# Mutating a minibinder against a DUF982 protein

The starting design is a 90-residue minibinder that rests an N-terminal loop and three helices against its target, a DUF982 domain-containing protein from Hyphomicrobiales.

Target sequence: MKDKIFDSPVFVKDGKFTIVEIASLGDALDFLDEWPIELQDVLYETTMRVCMSAHDGGHPLNAARDTFAKWAKSANILEDVALMPAWMTGPKSGPGGVLT

Starting design: SRHQRPGIIWLGAARIIMDALRQFPSDAELMREWLHFKSLHAQHMDAWARYQADPESEALDRELDRLNAQLQGSAERIDARFERLKRAAQ

Backbone model:
Amino acid sequence: MKDKIFDSPVFVKDGKFTIVEIASLGDALDFLDEWPIELQDVLYETTMRVCMSAHDGGHPLNAARDTFAKWAKSANILEDVALMPAWMTGPKSGPGGVLT
Amino acid sequence: SRHQRPGIIWLGAARIIMDALRQFPSDAELMREWLHFKSLHAQHMDAWARYQADPESEALDRELDRLNAQLQGSAERIDARFERLKRAAQ
Repeated sequence: MKDKIFDSPVFVKDGKFTIVEIASLGDALDFLDEWPIELQDVLYETTMRVCMSAHDGGHPLNAARDTFAKWAKSANILEDVALMPAWMTGPKSGPGGVLT
Repeated sequence: SRHQRPGIIWLGAARIIMDALRQFPSDAELMREWLHFKSLHAQHMDAWARYQADPESEALDRELDRLNAQLQGSAERIDARFERLKRAAQ
């Protein structure tokens, strides 16, 4: 019933061409559950433990968010979306003079 | 989950495209494929909006799957062309 929403989302790479928004503790746990077992190092295990503890109310929510972001950075999947190209935001954003 | 966030999913592809166009601004194949990708992305945004209004539509569900596959293929073609151009420029 109560998915715990982060103060700000974490954006992570999901393959070469796409990203995913991690906006909640549930999103973080779902993403961690799919991470390849051969890449599950000590920092992954710490992150999973912290996120699971926060889910149970035993750890501060935004400390868990920061731990997840730290892990994502160490895994080289942390993404900065601050400079999204204008043509991605709507059908009328047309670089090169193309109008729709 | 079949739900997709508006406009942000393809940021990885967008970064590759902008880098390719910056490095090879005169390549006609990159330009054609980017315009194709942009058109597909606009169709994806439109289909997503319609799907949110009618999430039980099997036709819209199939259209979103088709558009995702076409966007993936377009991104792969751009990436492959970019890699070929970089290699030729060595």

The binder's loop and the start of helix 1 form backbone hydrogen bonds with target Ile19 and Phe17. Helices 1 and 3 gather around target Phe17, while helices 1 and 2 meet target Trp87 and Met88. Salt bridges join binder Arg15 to target Glu79 and binder Asp79 to target Lys16.

All structures and binding effects here are computed and would need checking by experiment. Each variant is made from, and compared with, the parent sequence, meaning the best design so far.

## 1. I9Q+M45Y

If we swap in I9Q+M45Y, does the binder hold onto the target any differently?

Not really; predicted binding is about the same, so the parent sequence stays. Binder Gln9 keeps isoleucine's contact with target Thr18 and its hydrogen bond to Ile19, which uses only backbone atoms. In helix 2, Met45 only grazes the target, whereas tyrosine lies along target Thr89 to Pro91 and bonds to the Thr89 backbone. These added contacts bring no evident benefit.

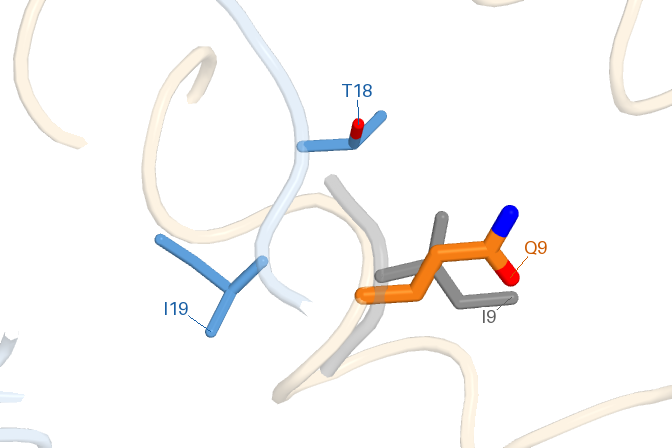
I9Q beside target Thr18 and Ile19, with the old side chain gray, the new one orange and target residues blue. In every panel, a dashed line is a polar contact in that particular model; the text counts only contacts that most of the models share.

## 2. G7I+K38L

How does G7I+K38L change affinity for the target?

It is predicted to leave affinity essentially unchanged, and neither mutation is kept. In the binder's loop, Ile7 reaches target Met84, Met88 and Thr89, which glycine at most brushes, but binder Ile8 loses target Ile19 and Met84, perhaps cancelling the gain. In helix 2, Leu38 retains lysine's contact with target Trp87, though not Pro95, suggesting that the charge is dispensable.

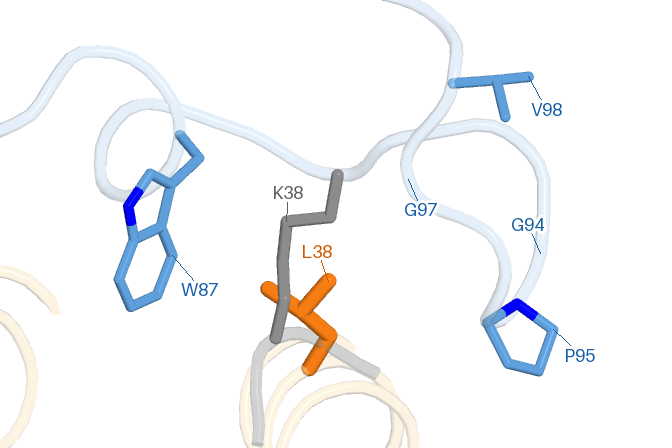
K38L with target Trp87 and Pro95.

## 3. L11F+A13D

Is the L11F+A13D variant a weaker or stronger partner for the target?

Much weaker, by prediction, and it is dropped. In the parent's helix 1, Leu11 nestles against target Ile19, Val81 and Met84, while binder Ala13 touches target Phe17 and bonds to its backbone. The variant cannot be placed reliably, so its contacts are unknown. Crowding by phenylalanine or partial burial of aspartate's charge could be responsible.

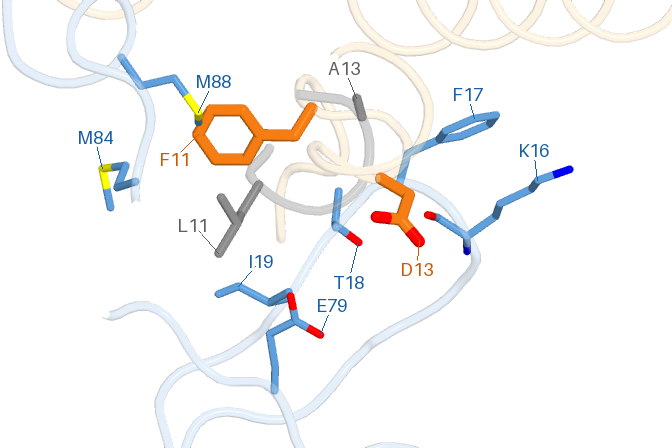
L11F+A13D laid onto the parent's pose, near target Phe17, Ile19 and Met84.

## 4. I8F+D79F

Does I8F+D79F impair binding to the target?

No; modelled binding is left intact, though without a gain the parent sequence stands. Phe8 in the binder's loop keeps isoleucine's contacts with target Phe11, Ile19 and Met84 and adds Val81. In helix 3, Phe79 still meets target Lys16 and Phe17 but cannot form aspartate's salt bridge. Either that bridge matters little or the larger nonpolar side chains compensate.

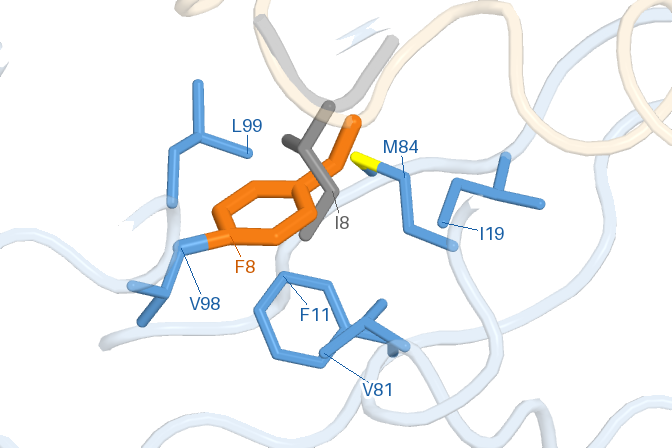
I8F among target Phe11, Ile19, Val81 and Met84.

## 5. G12S+K38W

Would you expect G12S+K38W to destabilise the binder–target complex?

Yes, the complex is computed to be less stable, and the pair is discarded. Binder Ser12 touches target Phe17 but lacks the backbone hydrogen bond that glycine makes, so even a small side chain may hinder close approach. Binder Trp38 keeps target Trp87 and Pro95 and adds Ser93 and Gly94, while its neighbour Phe37 loses that tryptophan. Either mutation could be the cause.

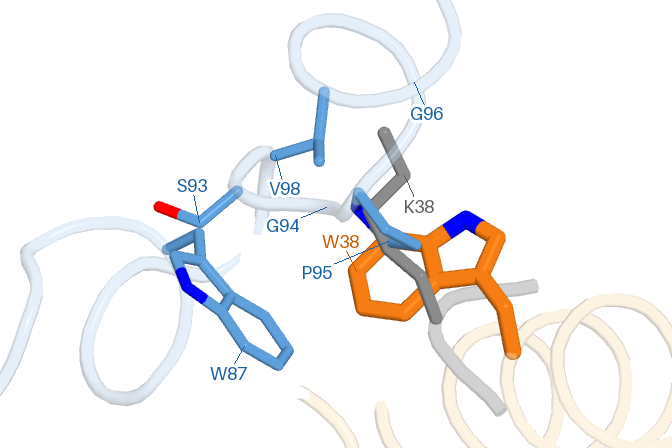
K38W with target Trp87, Ser93, Gly94 and Pro95.

## 6. W34I+A75R

Is binding lost with W34I+A75R?

Yes, predicted binding declines sharply, and the parent sequence remains. Before mutation, Trp34 in helix 2 skims target Trp87, and Ala75 in helix 3 sits against target Phe17. No dependable arrangement emerges for the variant. A long, charged arginine plausibly fits poorly where a methyl group meets an aromatic ring, although removing the binder's tryptophan may also matter.

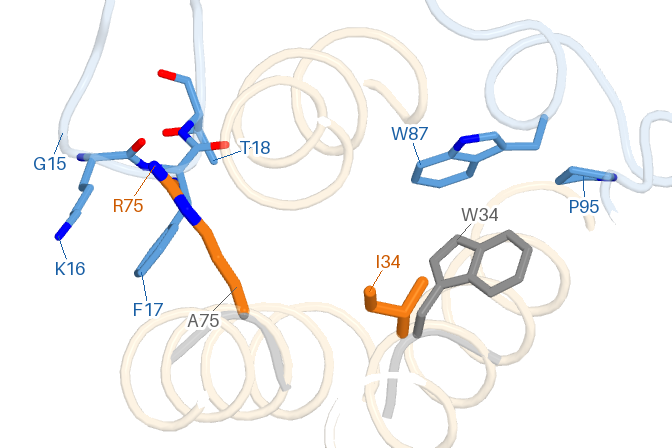
W34I+A75R laid onto the parent's pose, near target Phe17 and Trp87.

## 7. K38G+A75I

With K38G+A75I swapped in, does the binder hold on any differently?

Yes, its predicted hold loosens, so neither mutation is retained. Glycine at binder position 38 gives up lysine's contacts with target Trp87 and Pro95 and may make helix 2 less stable. Binder Ile75 still meets target Phe17, but binder Trp10 and Ala13 stop packing against it, as though the extra bulk disturbs their fit.

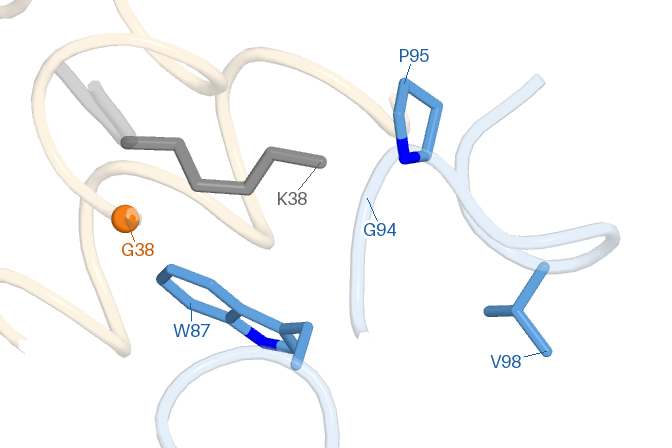
K38G near target Trp87 and Pro95.

## 8. Q4F+W34F

What does Q4F+W34F do to affinity for the target?

It raises predicted affinity greatly, and this variant becomes the parent sequence. Binder Phe34 settles against target Trp87, which the larger tryptophan hardly contacts. Binder Phe4 only brushes target Asp27, where glutamine has no lasting contact.

The pose also shifts. Binder Pro6 meets target Val20, binder Gly7 gains a backbone hydrogen bond with target Glu21, and binder Ile8 leaves target Phe11, Ile19 and Met84 for Thr18. Better aromatic fit and longer backbone pairing could both help, but neither mutation can be credited alone.

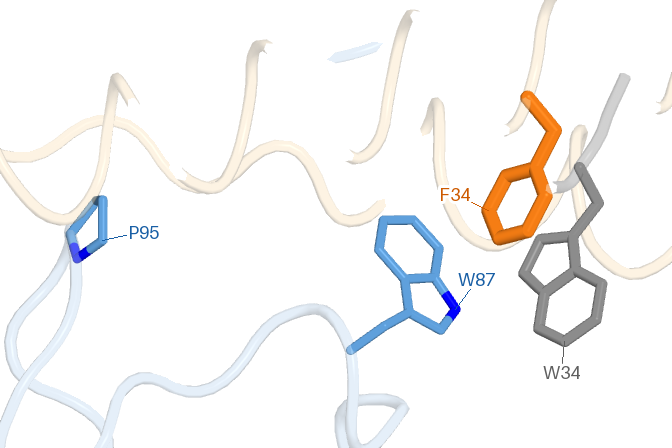
W34F with target Trp87 and Pro95.

## 9. G7R+N68D

Does G7R+N68D make the binder a weaker or stronger partner?

Stronger, according to the prediction, and both mutations join the parent sequence. Binder Arg7 preserves glycine's backbone bond with target Glu21 and now also rests against that residue, while binder Ile8 gains target Val20. A positive charge may suit this acidic neighbourhood, although no salt bridge appears. Position 68 in helix 3 has no persistent target contact before or after, but an indirect contribution remains possible.

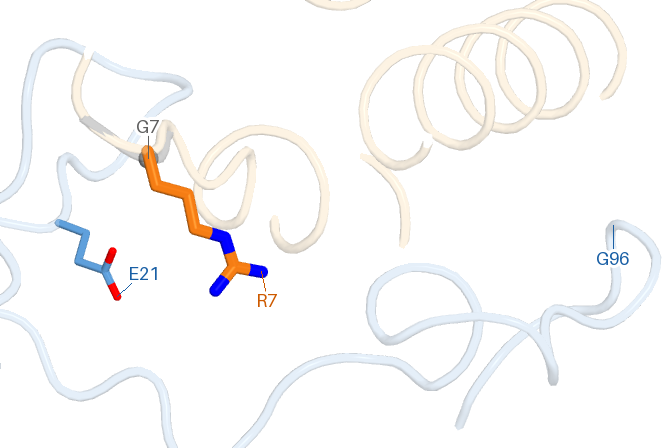
G7R beside target Glu21.

## 10. F4R+Q23R

Is binding impaired by F4R+Q23R?

No; computed binding stays about level, and the parent sequence is unchanged. Binder Arg4 grazes target Asp27 just as phenylalanine does, and position 23 in helix 1 stays out of steady contact. The ring at position 4 thus seems unnecessary, hinting that W34F matters more in variant 8.

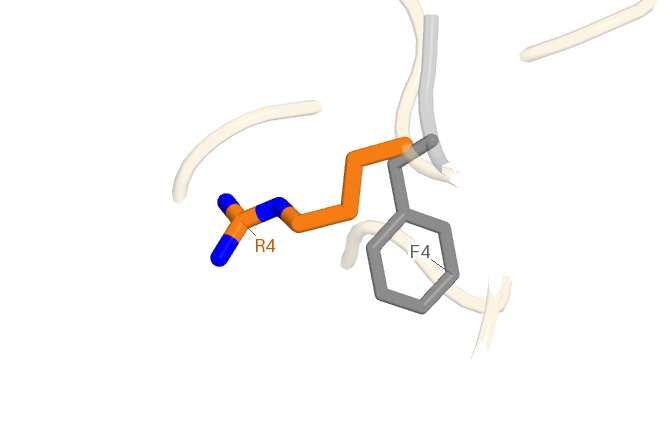
F4R, with no target residue close enough to be drawn.

## 11. I9N+A75G

Should we expect I9N+A75G to destabilise the complex?

Yes, the predicted destabilisation is large, and the variant is set aside. In the current parent, binder Ile9 lies against target Phe11 and bonds to the Ile19 backbone. Asparagine loses the Phe11 contact and bonds to target Phe17 instead, suggesting that the loop slips out of register. Binder Gly75 also loses most of alanine's contact with target Phe17 and may loosen helix 3.

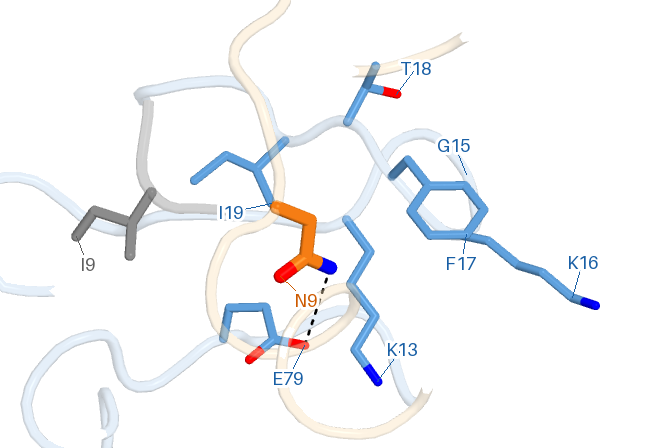
I9N, with the old binder laid onto the new pose, near target Phe17, Thr18 and Ile19.

## 12. H3N+A14Q

Does the design lose binding with H3N+A14Q?

Yes, modelled binding declines, so the parent sequence stays. His3 in the parent's loop hydrogen-bonds to target Asp3, Asp27 and Asp30, whereas the shorter asparagine makes no lasting contact. In helix 1, Gln14 keeps alanine's contacts with target Pro85, Trp87 and Met88, but binder Lys38 loses that tryptophan. Release of the acidic patch is a plausible cause, as is crowding by glutamine.

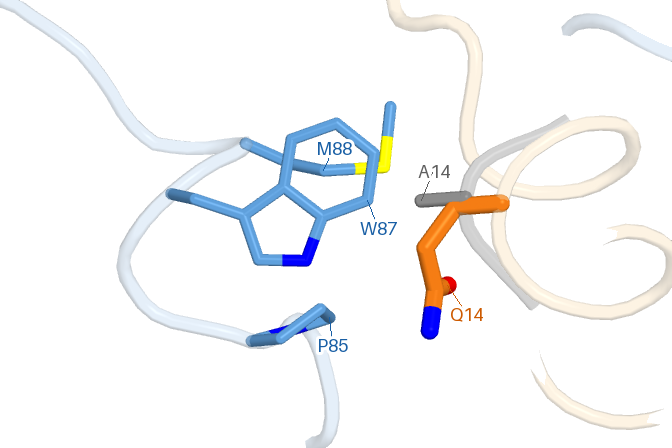
A14Q against target Pro85, Trp87 and Met88.

## 13. H3R+L35E

If we substitute H3R+L35E, does the binder's hold change?

Not really; it is predicted to hold much as before, and the pair is not adopted. Binder Arg3 replaces histidine's hydrogen bonds to the acidic patch with salt bridges to target Asp27 and Asp30 and a bond to the Gly26 backbone. This looks like an even exchange. Position 35 in helix 2 makes no steady target contact as leucine or glutamate.

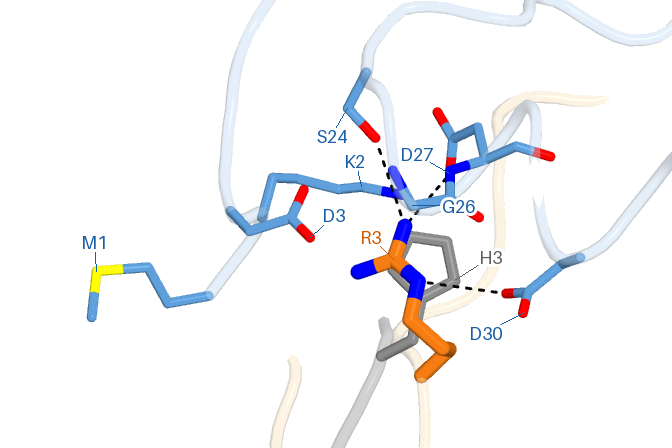
H3R near target Asp3, Gly26, Asp27 and Asp30.

## 14. H41Y+M45N

How does H41Y+M45N affect affinity?

It lowers the expected affinity, and both helix 2 mutations are dropped. Binder Tyr41 meets target Met88 as histidine does. Binder Met45 by now lies along target Met88, Thr89 and Gly90, and asparagine loses all of these. A short polar side chain with low helix propensity may suit the site poorly, though tyrosine's bulk cannot be ruled out.

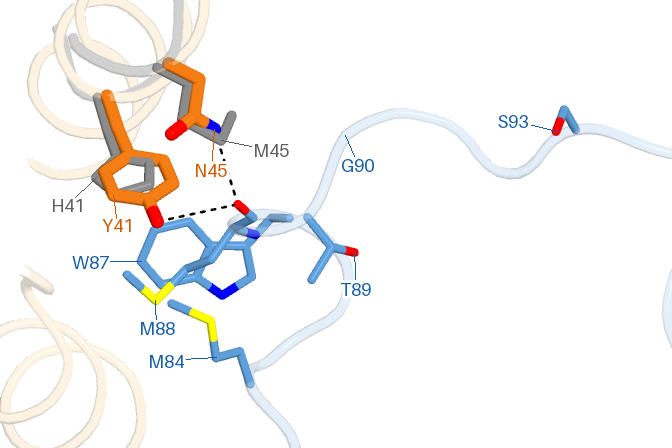
H41Y+M45N beside target Met88, Thr89 and Gly90.

## 15. H3R+M45L

Is the H3R+M45L variant a weaker or stronger partner?

Neither, as far as the prediction shows, so the parent sequence stands. Binder Arg3 again takes over from histidine, here forming salt bridges with target Asp3, Asp27 and Asp30. Binder Leu45 only skims target Met88 to Gly90, with no apparent penalty. Losing methionine's close packing may therefore not fully explain variant 14.

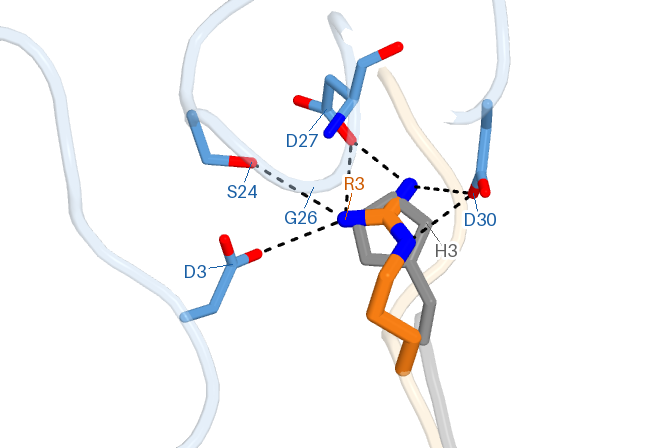
H3R with target Asp3, Asp27 and Asp30.

## 16. L11F+E76Y

Does L11F+E76Y impair binding?

Yes, predicted binding is impaired, and the variant is not kept. Binder Phe11 retains leucine's contacts with target Ile19, Val81 and Met84 and adds Glu79. In helix 3, Tyr76 touches target Phe17 as glutamate does. The contacts do not explain the decline. L11F also appears in variant 3, which casts suspicion on the larger ring, but it is never tested alone.

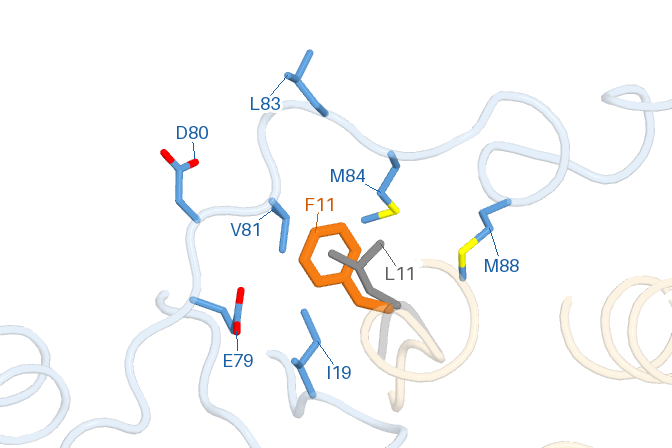
L11F among target Ile19, Glu79, Val81 and Met84.

## 17. R15E+F37R

Would you expect R15E+F37R to make the complex less stable?

Yes, the modelled complex is destabilised, and the parent sequence is retained. Binder Glu15 loses arginine's salt bridge to target Glu79 and may repel that residue. Binder Arg37 loses phenylalanine's contact with target Trp87, and binder Phe34 comes away from it too. Both charge pairing and aromatic packing suffer, so their shares cannot be separated.

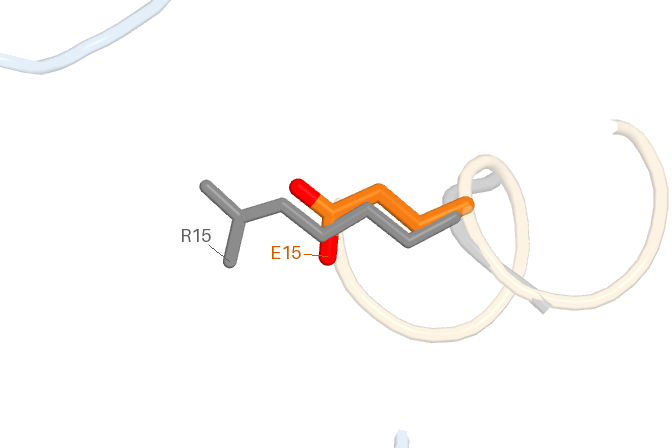
R15E, with the old binder laid onto the new pose and no target residue near enough to be drawn.

## What this target wants from a binder

The best design is variant 9, which carries Q4F+G7R+W34F+N68D and is predicted, in a confidently modelled pose, to bind far better than the start.

Final design: SRHFRPRIIWLGAARIIMDALRQFPSDAELMREFLHFKSLHAQHMDAWARYQADPESEALDRELDRLDAQLQGSAERIDARFERLKRAAQ

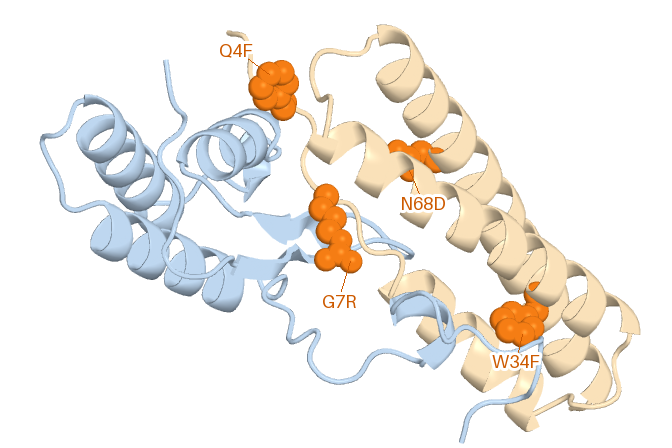
The whole final complex, with the target pale blue, the binder pale orange and side chains that differ from the start as orange spheres.

The predictions favor backbone pairing from binder Arg7 to target Glu21, Ile9 to target Ile19, and Gly12 and Ala13 to target Phe17. Small residues seem best at binder positions 12, 13 and 75, close to that ring. Leucine appears to suit position 11, facing target Ile19, Val81 and Met84.

Around target Trp87 and Met88, they favor a largely nonpolar binder surface: Ala14, Phe34, Phe37, the carbon chain of lysine or leucine at 38, His41, and methionine or leucine at 45. The target's acidic sites pair well with histidine or arginine at binder position 3 and arginine at 15.

Changes to avoid include added bulk at binder positions 11 to 14, replacing Ala75, shifting the loop's register, stripping contacts from target Trp87 and placing an acid opposite target Glu79. Because the mutations come in pairs, these preferences remain inferences, and extra contacts alone do not ensure better predicted binding.